# Fitting a minibinder to a bacterial cytochrome P450 51

A tryptophan, its broad indole ring projecting from a strand, marked this site on cytochrome P450 51 from Gammaproteobacteria. Nearby lay a loop bearing another tryptophan and a short hydrophobic stretch of helix. The binder was a helical protein of 90 residues.

Target sequence: MPSAQADILIHAPIDLVWQVMTDIDNYRQWNPFVEHIECADTPLRLGSDLTLHIHFSNGWQRQEIERITRLEPPAEHAGIKRAALQYMFTGFLHEWNLVRGQRPQLIEQRGVGQTHYHTEETLTGWLSWATPIKQVQDGFERHAAALKARCEALAGQTA

Starting binder: NIARKVRTVDRLADAIMRIVRDNRDDDRDRDRDDRDRDRLRDALRRVFVGGGDARFDGLQDAIQMIFMLAPDDRTAKTALLALFAGLAAQ

The two are predicted to dock like this:
Amino acid sequence: MPSAQADILIHAPIDLVWQVMTDIDNYRQWNPFVEHIECADTPLRLGSDLTLHIHFSNGWQRQEIERITRLEPPAEHAGIKRAALQYMFTGFLHEWNLVRGQRPQLIEQRGVGQTHYHTEETLTGWLSWATPIKQVQDGFERHAAALKARCEALAGQTA
Amino acid sequence: NIARKVRTVDRLADAIMRIVRDNRDDDRDRDRDDRDRDRLRDALRRVFVGGGDARFDGLQDAIQMIFMLAPDDRTAKTALLALFAGLAAQ
Repeated sequence: MPSAQADILIHAPIDLVWQVMTDIDNYRQWNPFVEHIECADTPLRLGSDLTLHIHFSNGWQRQEIERITRLEPPAEHAGIKRAALQYMFTGFLHEWNLVRGQRPQLIEQRGVGQTHYHTEETLTGWLSWATPIKQVQDGFERHAAALKARCEALAGQTA
Repeated sequence: NIARKVRTVDRLADAIMRIVRDNRDDDRDRDRDDRDRDRLRDALRRVFVGGGDARFDGLQDAIQMIFMLAPDDRTAKTALLALFAGLAAQ
């Protein structure tokens, strides 16, 4: 099963990182992989459909409609502050079991002003073996690095 | 008949590339489109003319190119249907 993942330590408070992750109207300002997002629901909620505009590093572009399946603001879980934003494929590829997947974006507080970001996706379905997983992996790495840069710049402004 | 297979490969590559281009913003990159068409044609040639592992690798490459080139899910569906219709007509 093809899979991609990224991990990065962000030198910013978890509430700030969550605010950047969920401020979907401003993705165009910082995110080179998910270049912008459209959503009919204001505010975002569980089950909202997102139209993601995906830009690959080779210049190719793709729209994906994905549904929010986890929307968990920062809160303590066994003494550790965590948050989760997760969405999944919808549409023909998913409905016909050609390509299925979901992408959690998980953050965890690791200290004062330090947040760990993790994202992953495992692809399944009849055609998952033919997906461009190396380009997806590259995209996850670019996304994570840009989130770090954005959050740290914002945290520096308030320091 | 290799000549017939080569003509089929060319027609299928052109059909798939037309599907992709018709559904993209008109933001010309003709040199990239020509390279993509040639790459797709080479993958399909391995499917139609190659043997053993080359057929599988060619099919994998062709499907992957459709996922990379298609701007959205609906375009990917149409291109995949064209691909599989072309394979079934063999």

All structures and changes in binding described here were computed, and none was measured.

At the start, the binder's third helix lay along the target's loop from L127 to P132 and reached target W60. Its fourth helix faced target F92 and L93. Each design was made from the best one so far, the baseline, and compared with it.

## R to F at position 32, D to I at 72, D to Y at 73 and F to W at 84

This design was predicted to bind far worse and had no reliable placement on the target. Binder R32 had hydrogen-bonded to the backbone of target N58, and D73 to that of target F92 and L93. Binder D72 had grazed target R62 and Q63, while F84 had rested on target L127. Trading polar groups for bulk may have cost those bonds, but no single mutation could be blamed.

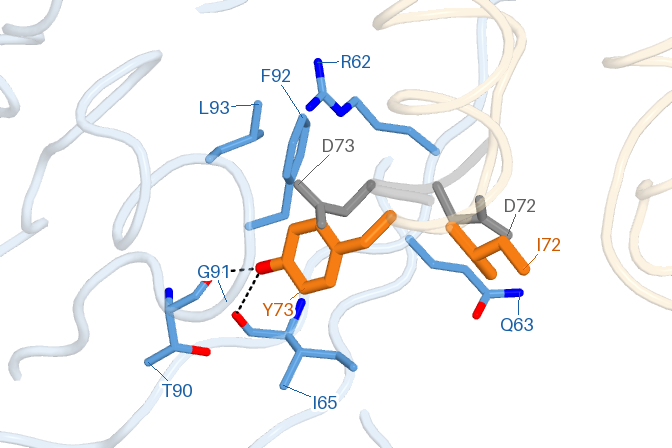
D to Y at 73 and D to I at 72 near target R62, Q63, F92 and L93, with old side chains gray, new ones orange and target residues blue. Here and below, any dashes link polar atoms that lie close in one sampled model; a bond that most other predictions lack is treated as absent in the text.

## Q to L at position 64 and L to E at 80

Predicted affinity was far lower, and the binding mode became uncertain. Binder Q64 had hydrogen-bonded to the backbone of target T131, which a leucine side chain cannot do. Glutamate at 80 put a charge where leucine had met target L127. Either could have contributed.

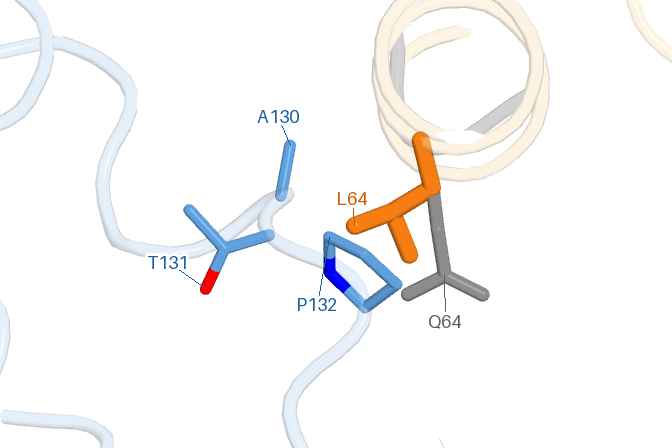
Q to L at 64, laid onto the earlier pose, beside target A130, T131 and P132.

## L to W at position 59, F to S at 67, M to Y at 68 and L to F at 69

These mutations were expected to hurt badly, and no dependable complex emerged. Binder F67 had covered target L93, V99, L127 and A130 through P132, far more than serine could reach. The other three mutations enlarged side chains already lying against target W129 or W60, possibly crowding them.

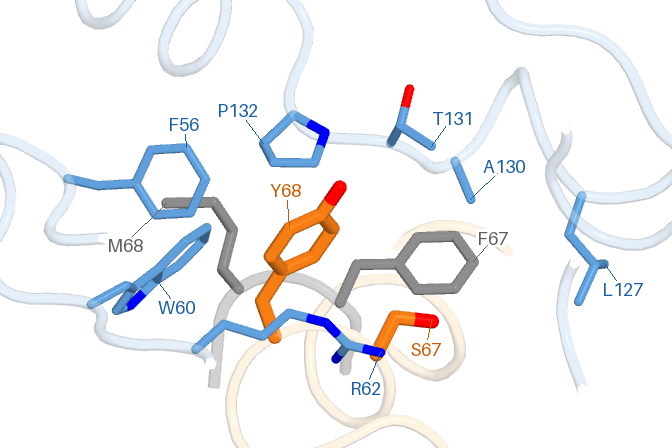
M to Y at 68 and F to S at 67 among target F56, W60, L127 and P132.

## M to L at position 68

This design was superior by the score and became the baseline. In the binder's third helix, leucine touched the same target residues as methionine had: F56, W60, P132 and Q135. The contacts alone therefore did not explain the gain. Leucine is branched and less flexible, so it may have filled this mostly hydrophobic pocket with less loss of freedom.

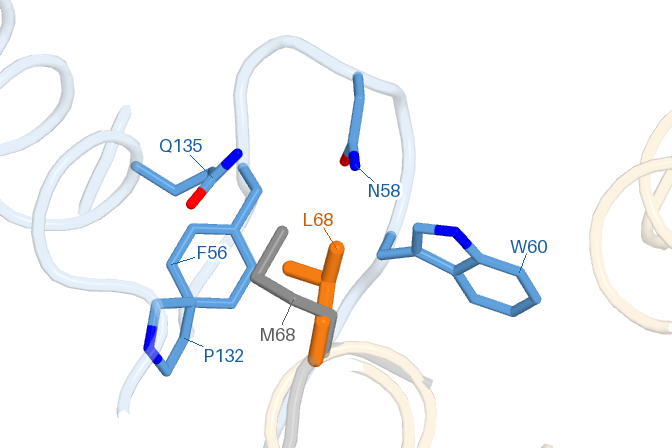
M to L at 68 beside target F56, W60, P132 and Q135.

## R to I at position 32, D to Y at 36, Q to L at 60 and D to V at 73

The variant was far inferior by the score, with no trustworthy pose. Binder R32, Q60 and D73 had hydrogen-bonded to the target backbone at N58, W129 and F92/L93, respectively, and their replacements had nonpolar side chains. Tyrosine at 36 also added bulk where aspartate had touched target W60. The effects could not be separated.

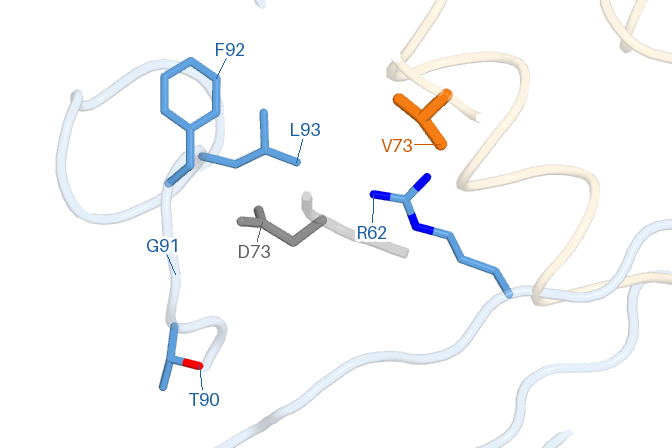
D to V at 73, laid onto the earlier pose, near target R62, F92 and L93.

## V to A at position 47

Predicted affinity was essentially unchanged, so the baseline stayed. Neither side chain at this position in the binder's second helix made lasting contact with the target.

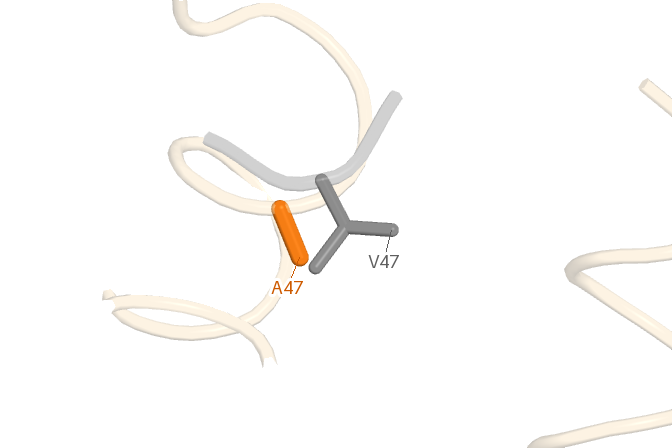
V to A at 47, with no target residue close enough to draw.

## Q to R at position 60 and A to L at 76

The pair was predicted to bind better and was carried forward. Binder R60 still lay against target W129 and A130, though glutamine's hydrogen bond to the W129 backbone was gone. In the fourth helix, A76 had only brushed target R62, whereas leucine reached the hydrophobic F92 and L93.

Binder D73 gave up its bond to the target F92 backbone and formed a salt bridge with target R62, while binder F67 lost a backbone bond to that arginine. Binder K77 and L80 gained contacts with target W96 and F92, respectively. Better coverage of this patch was a plausible cause, although neither mutation was isolated.

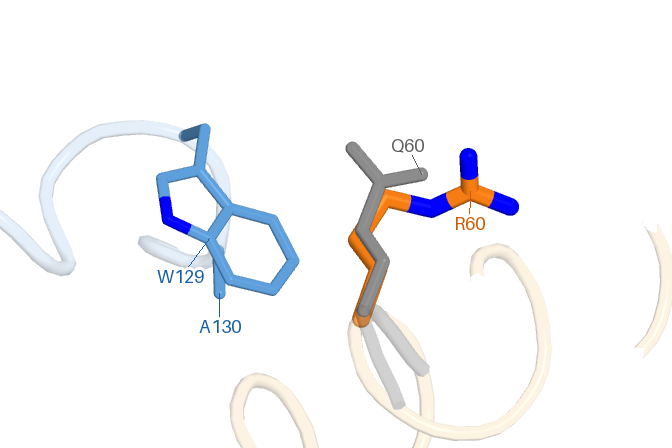
Q to R at 60 beside target W129 and A130.

## L to Q at position 76

Glutamine here was expected to hurt. It kept contact with target L93 but lost F92, and the salt bridge from binder D73 to target R62 disappeared. This suggested that leucine both suited the oily patch and helped position the nearby aspartate.

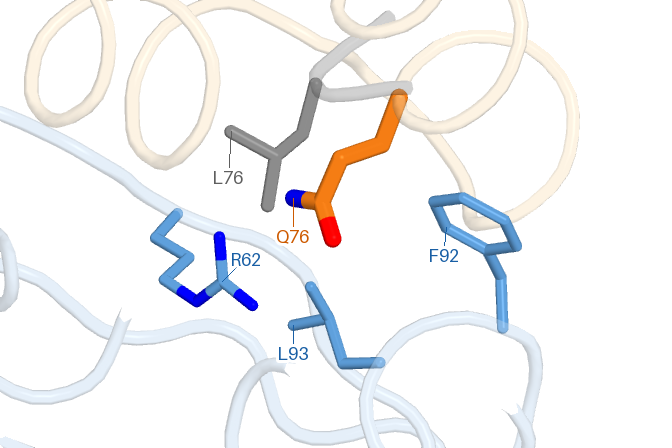
L to Q at 76 near target R62, F92 and L93.

## N to S at position 1, D to A at 36, L to M at 69 and K to E at 77

Predicted affinity was higher, making this the new baseline. Binder position 1 stayed clear of the target, while A36 and M69 touched target W60 as their predecessors had. Binder E77 kept lysine's contact with target F92 but lost W96. Binder F67 regained its backbone bond to target R62, and D73 slipped off target F92. Removing a charge beside the W60 ring may have helped, but the credit belonged to the group.

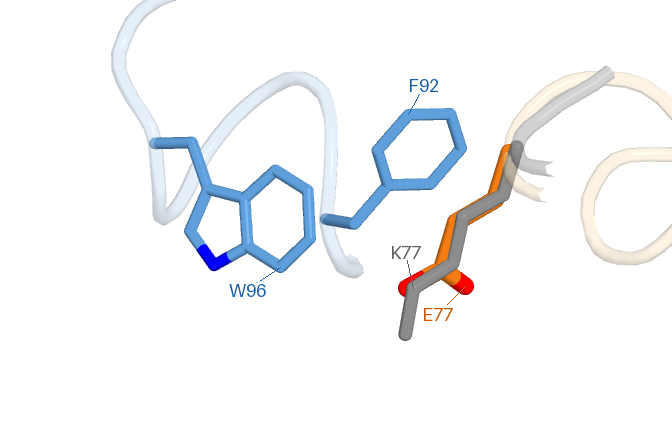
K to E at 77 near target F92 and W96.

## K to N at position 5

This single mutation was predicted to bind far worse. Neither residue, in the binder's first helix, held any lasting target contact, yet the backbone bond from binder F67 to target R62 vanished. Asparagine favors helices less than lysine does and might have disturbed the fold, but the contacts left the size of the drop unexplained.

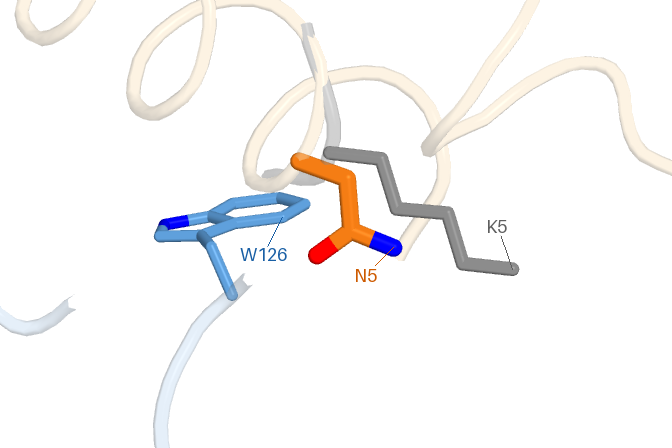
K to N at 5 near target W126, with the old binder laid onto the new pose.

## R to D at position 32, F to R at 56, Q to N at 64 and D to N at 72

By the score this design was about level with the baseline, and it was not kept. Binder position 32 lost target W60, position 56 nearly lost target W129, and position 72 loosened from target Q63. Binder N64 preserved glutamine's bond to the target T131 backbone and added bonds to A130. Binder R28 also reached target W60, so gains may have offset losses.

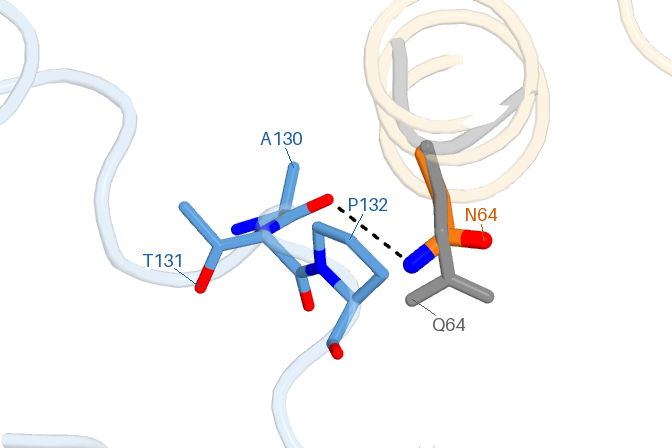
Q to N at 64 beside target A130, T131 and P132.

## D to F at position 73

Predicted affinity fell steeply, and the binder could no longer be placed with confidence. Binder D73 had formed the salt bridge with target R62, and phenylalanine offered bulk without the negative charge. This isolated mutation suggested that losing the aspartate had also mattered in the earlier tyrosine and valine designs.

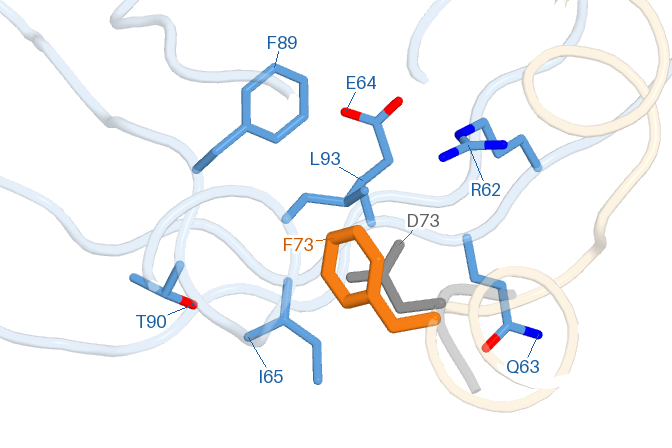
D to F at 73 near target R62, Q63 and L93.

## L to M at position 68 and L to A at 76

The double reversion was far inferior by the score and gave no credible pose. Binder L68 had occupied the pocket by target F56 and W60, and L76 had covered target F92 and L93. The starting design had docked with both methionine and alanine, so the baseline may have grown dependent on these leucines.

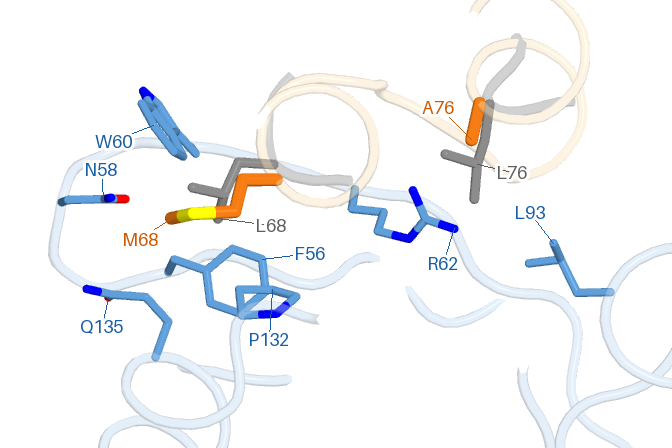
L to M at 68 and L to A at 76 near target F56, W60, L93 and P132.

## D to R at position 26, R to F at 55, F to L at 67 and T to E at 78

This combination was expected to hurt greatly. Binder positions 26, 55 and 78 had little or no target contact before or after. L67 kept the backbone bond to target R62 and contacts with A130 and T131, but lost V99 and P132. Binder D73 traded its salt bridge for contact with target F92, while binder L80 and F84 lost target F92 and L127, respectively. The smaller side chain at 67 was the likeliest cause, though it was not tested alone.

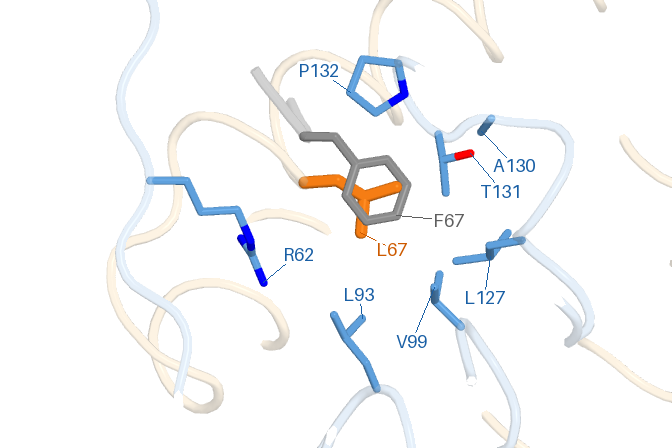
F to L at 67 among target R62, V99, A130, T131 and P132.

## R to T at position 24, L to H at 68, A to Q at 70 and D to Q at 72

The design was predicted to bind far worse, with its placement unresolved. Binder R24 had touched target W60, A70 had skimmed target Q61 and R62, and D72 had met target Q63. Histidine put a polar ring into the pocket held by binder L68, a plausible mismatch among several changes.

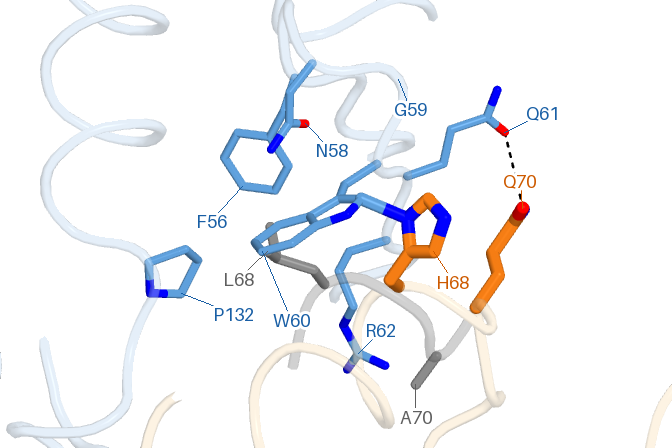
L to H at 68 and A to Q at 70 near target F56, W60, R62 and P132.

## L to E at position 80

Predicted affinity was lower with this mutation alone. Binder L80 had rested against target F92, whereas glutamate only grazed F92, L98 and L127, a nonpolar setting that probably suited its charge poorly. A new bond from binder R24 to the target Q61 backbone did not make up the difference.

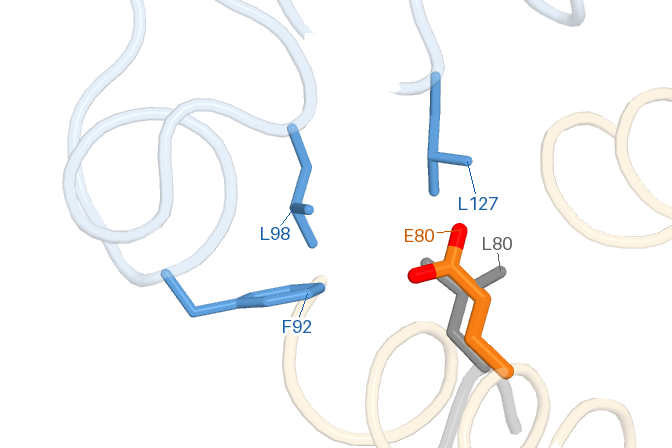
L to E at 80 near target F92, L98 and L127.

## The resulting binder

The best design was the baseline that had acquired S1, A36, M69 and E77 on top of L68, R60 and L76. It was predicted to bind far better than the start, with a confidently modelled interface.

Final binder: SIARKVRTVDRLADAIMRIVRDNRDDDRDRDRDDRARDRLRDALRRVFVGGGDARFDGLRDAIQMIFLMAPDDRTLETALLALFAGLAAQ

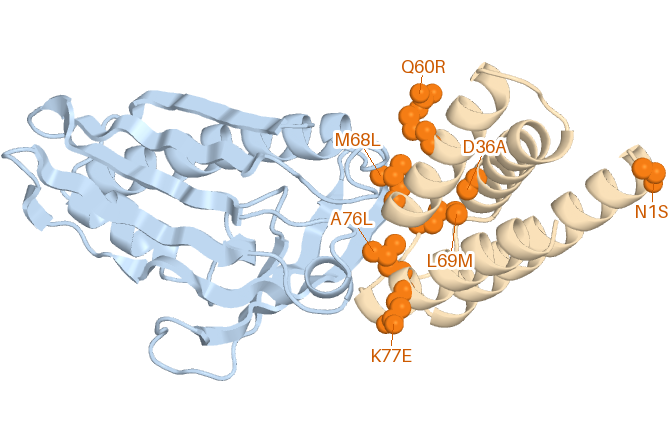
The final complex, with the target pale blue, the binder pale orange and side chains that differ from the start as orange spheres.

## What the target wanted

The predictions favored hydrophobic coverage from the binder's third and fourth helices: leucine at 68 between target F56, W60 and P132, and leucines at 76 and 80 against target F92. Less directly, they favored a large aromatic at 67 spanning target V99 and P132.

They also favored aspartate at 73, paired with target R62, and were consistent with an amide at 64 bonding to the target T131 backbone. They argued against hydrophobic replacements at 73, polar or charged ones at 76 and 80, and asparagine at 5, even though that position lay outside the interface.